# Shaping a nanobody against an MdoG C-terminal domain

The surface this nanobody covers is a short, methionine-bearing helix and the loops around it, including one near the N-terminus. It belongs to a bacterial glucan biosynthesis periplasmic MdoG C-terminal domain-containing protein.

Target sequence: MPDQNPELGTVQATRTGIGGVVGQPRTYFSWRFAVDFSGGTLSMMDRHAGVEAVVSASRGEVELVSARPLHSINGFRAMFDLVPDDSTDPIDIRLYLRLGTQALTETWLYQYHPPAPEARPL

Starting nanobody: DVQLVESGGGSVQAGGSLRLSCAASGKSFSIYLMGWFRQAPGKEREGVAAGFAESGSTYYADSVKGRFTVSLDNAENTVYLQMNSLKPEDTALYYCAAIVRYSDSPNPNDLRLYWGQGTQVTVSS

This is the structural model for those sequences.
Amino acid sequence: MPDQNPELGTVQATRTGIGGVVGQPRTYFSWRFAVDFSGGTLSMMDRHAGVEAVVSASRGEVELVSARPLHSINGFRAMFDLVPDDSTDPIDIRLYLRLGTQALTETWLYQYHPPAPEARPL
Amino acid sequence: DVQLVESGGGSVQAGGSLRLSCAASGKSFSIYLMGWFRQAPGKEREGVAAGFAESGSTYYADSVKGRFTVSLDNAENTVYLQMNSLKPEDTALYYCAAIVRYSDSPNPNDLRLYWGQGTQVTVSS
């Protein structure tokens, strides 16, 4: 196991569920990810610092990206929704937090296995 | 580039006090936030306290609340850490950190993180 960079926050938890916007009808399938980061320079940040999540996926579209403080872990919760394409092939996802051009966390790596399109709830 | 110079470290007995300071110098920058980290031997570096330049808000680790006070002098680009009621567990190398904004950058979100070289605090029983 390589040593952690002590300046970088690390992943504490990953949670997933159905995507969408509260109070709006769901017209397509999406899957929501919530990733908690703590440690490193995140312990100096508040809600006014301008911390942002950077997300990329090998397939599909990423939407509703946010990063917000989570005081209970002295860190941040990043959230995004993934809209998979029509394939069932795995989707590789990368996520990290930054402040401007300065990376603040390790990169979270996740492989998502979308259900077949006919099995996806709305 | 911005340079950070820490001072005020040293050795004290438990219950004692120390005051750390850290001044940022450089061209065409302003402080976004400044704060203090510490690292004890064999442990990960941890955040201790921070001050935010625009809001004036502060952050403290739970382990230091009520004992440490951070203050940020925006005019002097200097952050202070008043450490009271020191415990042996506070023994560590203390690092100043600053996130700055360059006034001449074409990208207003071009923020940079800088670290000092550290100042040793030793608290004996």
């Amino acid at each position: 196991m390589p040593d952690q960079n002590p300046e970088l926050g690390t992943v504490q938890a990953t949670r997933t569920g159905i995507g969408g916007v509260v109070g709006q009808p769901r017209t397509y399938f999406s899957w929501r990810f919530a990733v908690d980061f703590s440690g490193g320079t995140l312990s100096m940040m508040d809600r006014h610092a301008g911390v942002e999540a950077v997300v990329s996926a090998s397939r599909g579209e990423v939407e509703l990206v946010s990063a917000r403080p989570l005081h209970s872990i002295n860190g941040f919760r990043a959230m995004f929704d993934l809209v998979p394409d029509d394939s069932t092939d795995p989707i590789d996802i990368r996520l990290y937090l930054r402040l401007g051009t300065q990376a603040l966390t390790e990169t979270w790596l996740y492989q998502y296995h979308p259900p077949a399109p006919e099995a996806r709830p709305l | 580039d911005v340079q950070l110079v820490e001072s005020g470290g040293g050795s004290v007995q438990a219950g004692g006090s120390l005051r750390l300071s850290c001044a940022a110098s450089g061209k065409s920058f302003s402080i976004y936030l400044m704060g203090w980290f510490r690292q004890a031997p064999g442990k990960e570096r941890e955040g201790v306290a921070a001050g935010f330049a625009e809001s004036g808000s502060t952050y403290y680790a739970d382990s230091v609340k009520g004992r440490f006070t951070v203050s940020l002098d925006n005019a002097e680009n200097t952050v202070y850490l008043q450490m009271n009621s020191l415990k042996p567990e506070d023994t560590a190398l203390y690092y100043c950190a600053a996130i700055v904004r360059y006034s001449d950058s074409p990208n207003p979100n071009d923020l940079r993180l800088y670290w000092g070289q550290g100042t040793q605090v030793t608290v004996s029983s």

All structures and binding effects here are predictions from modelled interfaces, not measurements. Numbering runs sequentially along each chain rather than following an antibody scheme. Every change is to the binder, and each variant is compared with the parent, the best design so far.

## 1. Y32I

Q: Would you expect Y32I, in CDR1, to help the binder engage the target?

A: No, it is predicted to hinder engagement. Y32 rests against target A49 and hydrogen-bonds to the backbone of H48 and A49. Isoleucine cannot make those bonds, which may be why this variant finds no reliable pose.

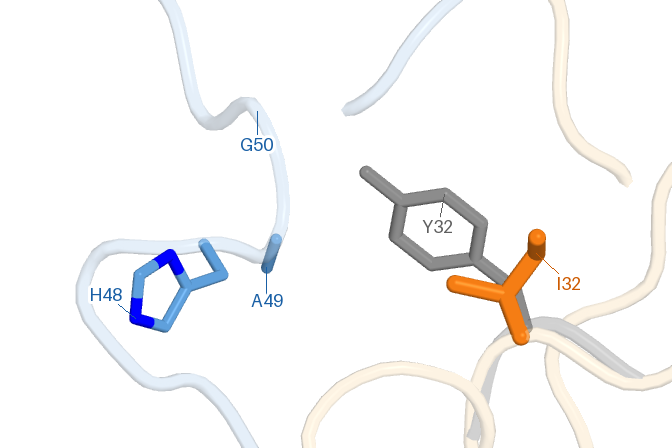
Y32I laid onto the parent's pose near target H48 and A49, with the old side chain gray, the new one orange and target residues blue. Here and below, any dashes link polar atoms that lie close in one sampled model; the text counts only contacts that most of the models share.

## 2. L113Y

Q: In which direction does L113Y, in CDR3, shift predicted affinity?

A: Downward. L113 lies against target T41 and Q102, whereas tyrosine leaves the placement uncertain. Its polar hydroxyl may be awkward to accommodate here.

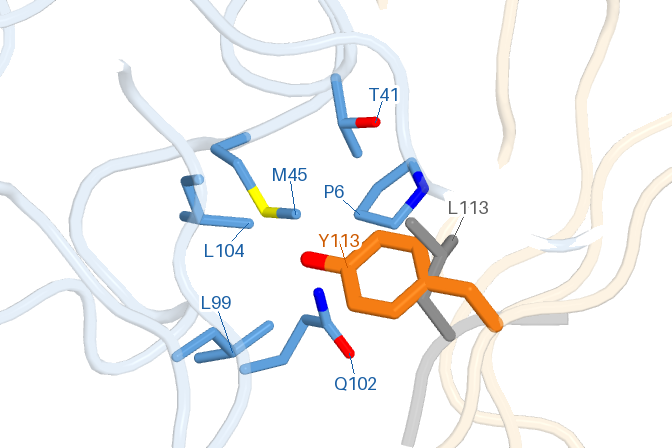
L113Y among target P6, T41 and Q102.

## 3. F52L and Y102P

Q: Does a variant with F52L in CDR2 and Y102P in CDR3 bind more tightly than the parent?

A: Yes, in the model, and it becomes the parent. F52 covers target M44, M45 and D46, while the smaller leucine meets H48 and A49. Binder position 102 makes no lasting contact as either residue. Binder Y59 gains a hydrogen bond to the target's S43 backbone, and binder L111 reaches target G100. Neither change can be credited alone.

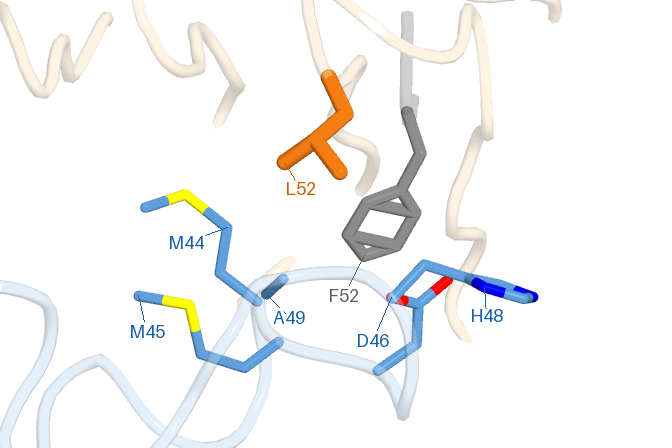
F52L beside target M44, M45, D46, H48 and A49.

## 4. N109P

Q: Hypothetically, would N109P, in CDR3, make binding worse or better?

A: Worse, by prediction, with no trustworthy pose. The backbone of N109 hydrogen-bonds to that of target T101. Proline lacks an amide hydrogen and restricts the backbone, either of which could upset this pairing.

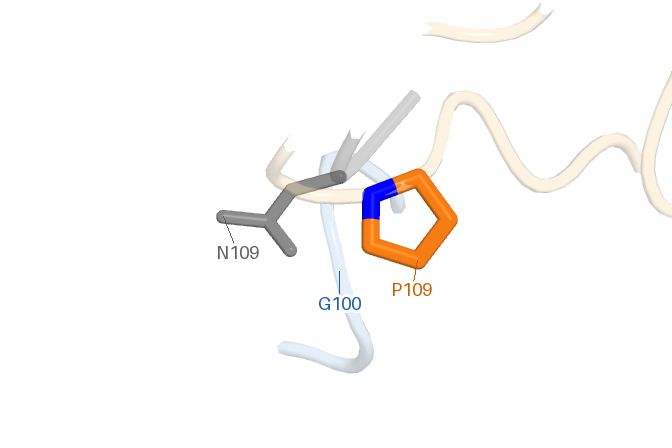
N109P next to target G100.

## 5. L113F

Q: Would you expect L113F to help the binder engage the target?

A: Yes, it should help, and this variant becomes the parent. L113 touches target T41 and Q102, with a backbone hydrogen bond to the latter. Phenylalanine keeps T41 and extends to N5 and P6, where an aromatic face suits the proline ring. Binder R45 gains a salt bridge to target E7, and the backbone of binder L111 now bonds to Q102, though other CDR3 contacts go, including D110's bond to target T101. Tyrosine's setback in the earlier parent suggests that the ring is best left without a hydroxyl.

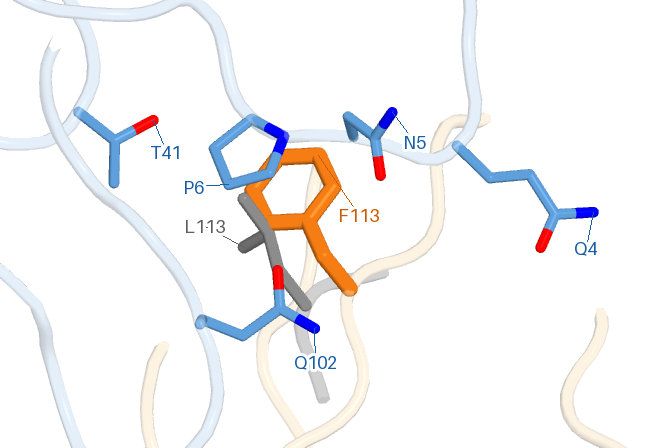
L113F with target N5, P6, T41 and Q102.

## 6. A50V and S55E

Q: Which way do A50V and S55E, both in CDR2, move predicted affinity?

A: Sharply downward, with no dependable pose. A50 sits against target M44, and S55 hydrogen-bonds to target D46. Valine may crowd the methionine and glutamate may repel the aspartate, but this pair cannot tell us which matters.

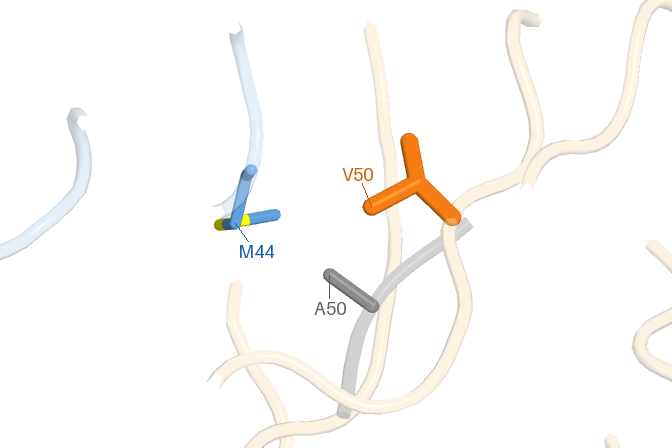
A50V beside target M44.

## 7. S57K

Q: Does the S57K variant, altered in CDR2, bind more tightly than the parent?

A: No, far less tightly in the model, which cannot place it reliably. S57 nestles against target D46 and hydrogen-bonds to it. Lysine offers a complementary charge but is probably too long for this close contact.

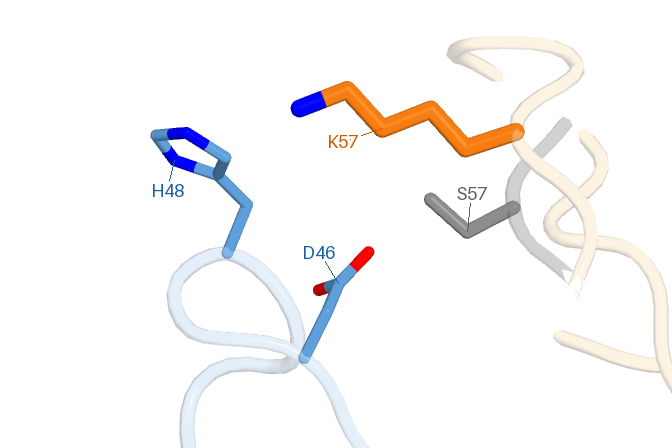
S57K near target D46 and H48.

## 8. F113S

Q: Would F113S make predicted binding worse or better?

A: Much worse, and the pose becomes doubtful. F113 spans target N5, P6 and T41, a surface that small, polar serine presumably cannot cover.

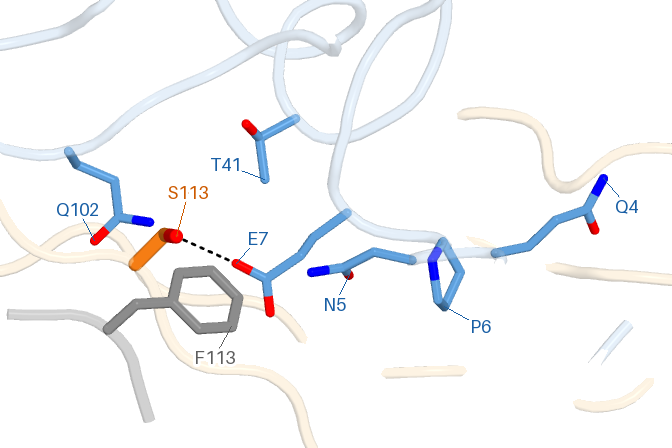
F113S with target N5, P6 and T41.

## 9. F113P

Q: Would you expect F113P to help engagement?

A: No, it should hinder it greatly, and no convincing pose emerges. Proline probably lacks phenylalanine's reach toward target N5, P6 and T41, and it may also distort the binder's backbone.

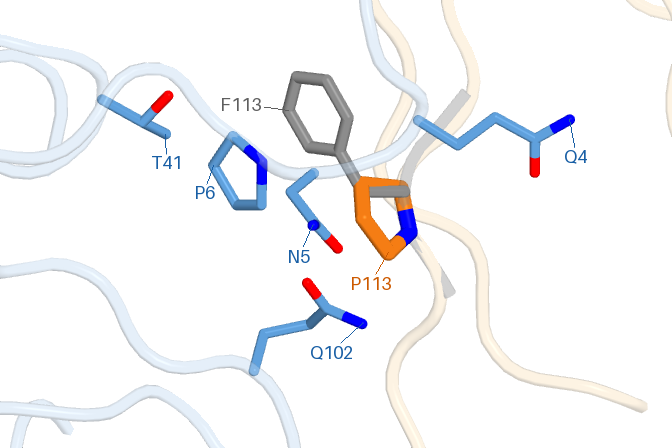
F113P laid onto the parent's pose near target N5, P6 and T41.

## 10. R112Q

Q: In which direction does R112Q, in CDR3, shift affinity?

A: Steeply downward, by prediction, leaving no secure pose. R112 only grazes target Q102, so its contacts do not explain the loss.

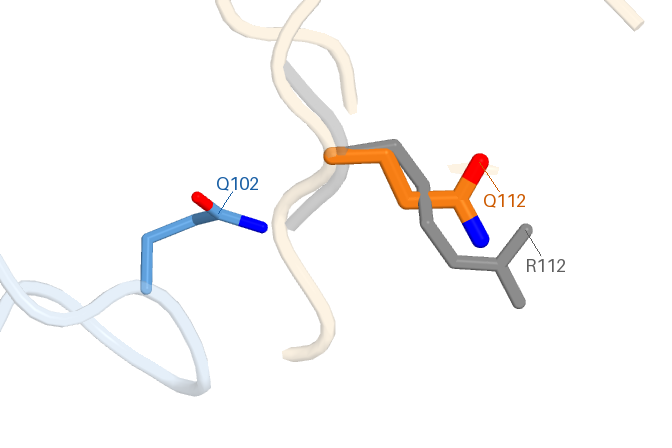
R112Q laid onto the parent's pose beside target Q102.

## 11. Y114T

Q: Does the Y114T variant, altered in CDR3, bind more tightly than the parent?

A: No, it is modelled to bind far less tightly. Y114 just brushes target Q4, and threonine makes no persistent contact. Binder R45 loses its salt bridge to target E7, and binder L111 its backbone bond to target Q102, so the tyrosine may help position other residues.

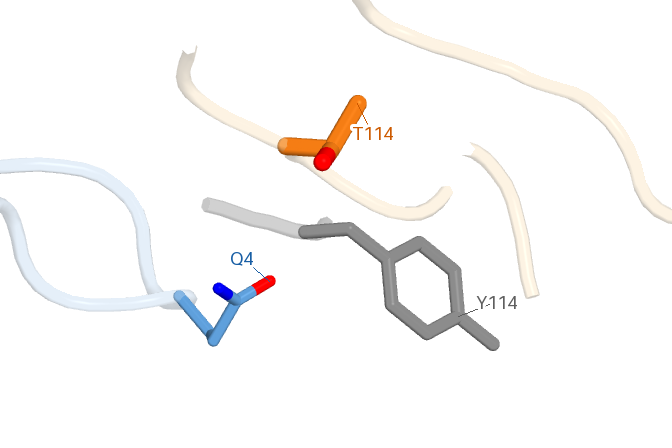
Y114T near target Q4.

## 12. Y32E

Q: Hypothetically, would Y32E make binding worse or better?

A: Much worse, the model suggests, with no settled pose. In this parent Y32 hydrogen-bonds to the target's A49 backbone and leans on target L99. A negative charge is probably a poor neighbour for that nonpolar leucine.

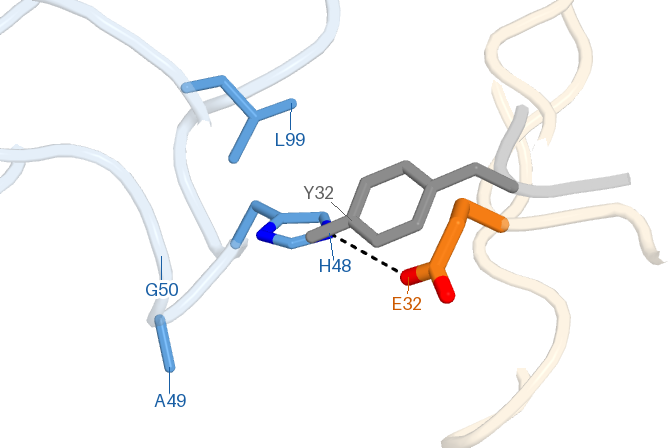
Y32E with target H48, A49 and L99.

## 13. Y32I

Q: Would you expect Y32I to help the present parent engage the target?

A: Yes, it should help greatly, and this variant becomes the parent. Isoleucine gives up the bond to target A49 and only skims target L99. Binder F37 and L111 gain contact with target E7 and G100, respectively, while binder N109 leaves G100 and W115 loses its packing against target Q4. These shifts do not readily explain so large a gain. The same change hurts in variant 1, so its value apparently depends on F52L, Y102P, L113F or some combination of them.

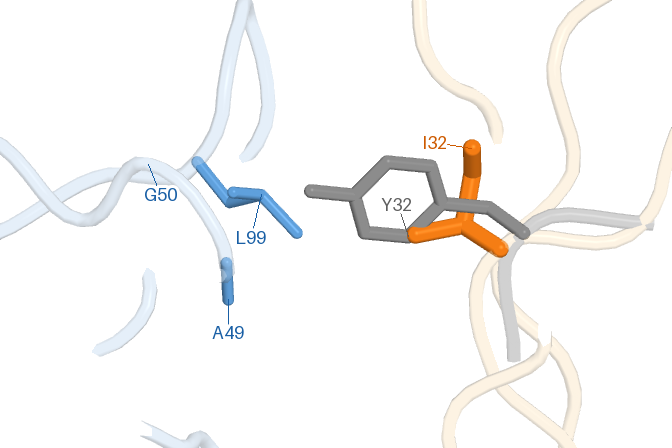
Y32I with target A49, G50 and L99.

## 14. L33T

Q: Which way does L33T, in CDR1, move predicted affinity?

A: Far downward, with no credible pose. L33 presses against target M44 and M45. Shorter and more polar, threonine probably covers these greasy side chains poorly.

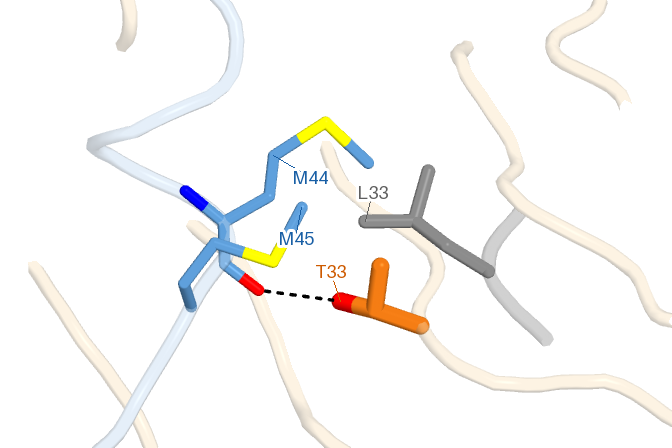
L33T beside target M44 and M45.

## 15. I99L

Q: Does the I99L variant, altered in CDR3, bind more tightly than the parent?

A: No, about as tightly in the model, so the parent stays. The binder's isoleucine touches target L99, while its leucine replacement touches target Q102, and binder F37 loses contact with target T41. Either branched shape seems acceptable.

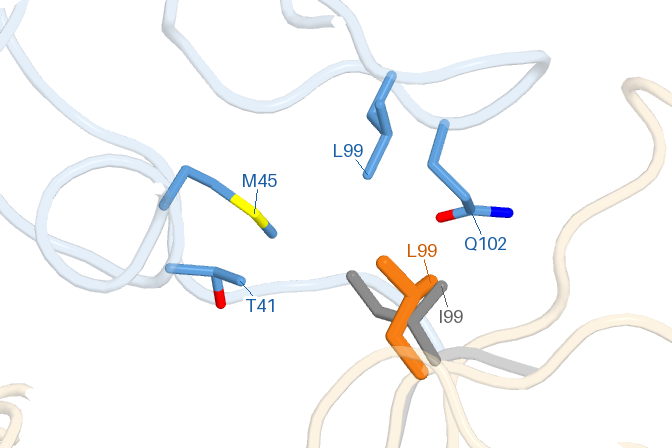
Binder I99L among target T41, M45, L99 and Q102.

## 16. L33F

Q: Would L33F make predicted binding worse or better?

A: Neither to any clear degree, so the parent stays. Phenylalanine keeps leucine's contacts with target M44 and M45 and adds T41. Binder R45 gains packing against target E7, but binder N109 loses a backbone bond to target T101. Read alongside L33T, this suggests that a sizeable nonpolar side chain matters more than its exact shape.

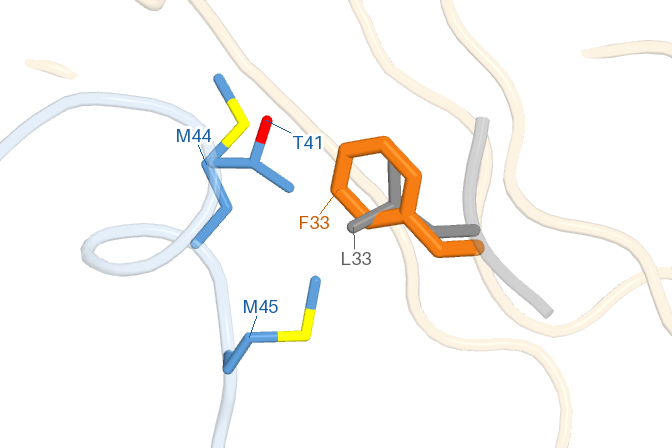
L33F with target T41, M44 and M45.

## 17. S105G and R112N

Q: Would you expect S105G and R112N, both in CDR3, to help engagement?

A: No, they should hinder it greatly, and the placement becomes unreliable. S105 has no regular target contact and R112 hardly meets target Q102, so contacts offer little explanation. The result echoes R112Q, but glycine's flexibility could also contribute.

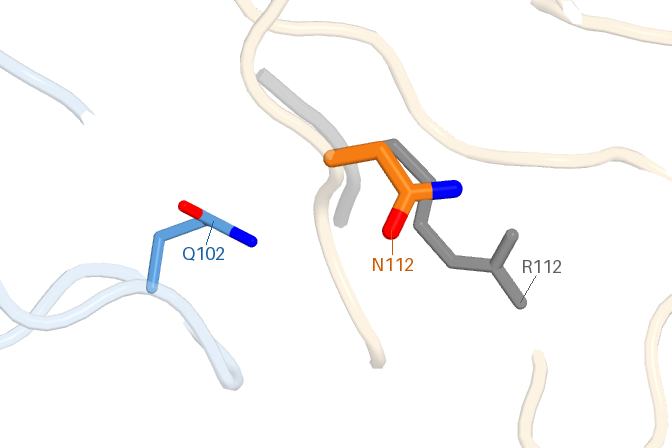
R112N laid onto the parent's pose near target Q102.

## 18. L111I

Q: In which direction does L111I, in CDR3, shift predicted affinity?

A: Strongly downward. L111 lies against target L99 and G100, and its backbone hydrogen-bonds to T101 and Q102. Isoleucine touches target L99 and Q102 but loses those bonds. Binder N109 and W115 gain packing against target G100 and Q4, respectively, yet W115's backbone bond to Q4 and binder R45's salt bridge to target E7 disappear. Branching closer to the backbone may pull the loop out of register.

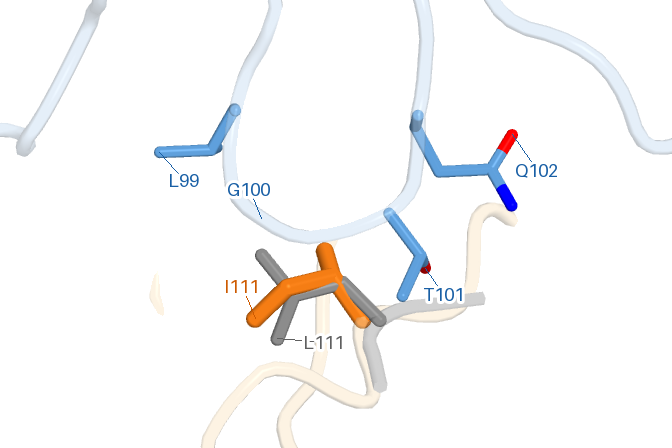
L111I along target L99, G100, T101 and Q102.

## What this target wants

The best design is variant 13, carrying Y32I, F52L, Y102P and L113F. It is predicted to bind far better than the start, with a confidently modelled interface.

Final nanobody: DVQLVESGGGSVQAGGSLRLSCAASGKSFSIILMGWFRQAPGKEREGVAAGLAESGSTYYADSVKGRFTVSLDNAENTVYLQMNSLKPEDTALYYCAAIVRPSDSPNPNDLRFYWGQGTQVTVSS

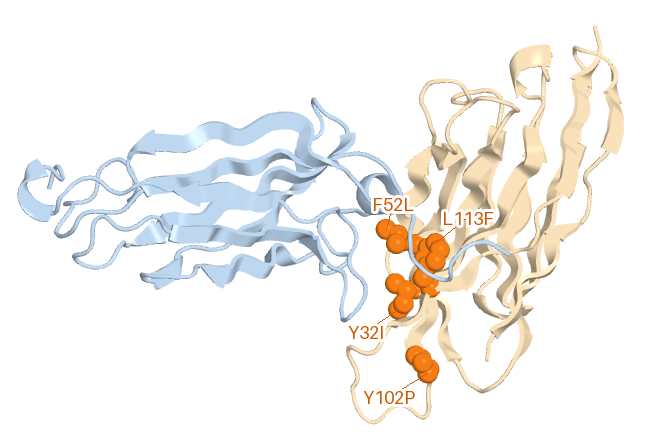
The final complex, with the target pale blue, the binder pale orange and side chains that differ from the start as orange spheres.

The predictions favor nonpolar cover for target M44 and M45, supplied by leucine or phenylalanine at binder position 33, along with binder F37, A50, L52 and Y59. Target D46 is served by the small hydroxyl side chains of binder S55 and S57.

Along the target's L99 to Q102 loop, they favor isoleucine or leucine at binder position 99 and the backbone hydrogen bonds of binder N109 and L111. Near the target's N-terminus, they favor binder F113 against N5 and P6, with framework R45 and W115 engaging E7. Isoleucine is preferred at binder position 32, but only in the later background.

In the binder, the predictions argue against glutamate at 32, threonine at 33, lysine at 57, A50V paired with S55E, proline at 109, isoleucine at 111, and tyrosine, serine or proline at 113. They also favor keeping R112 and Y114, however little those residues touch the target.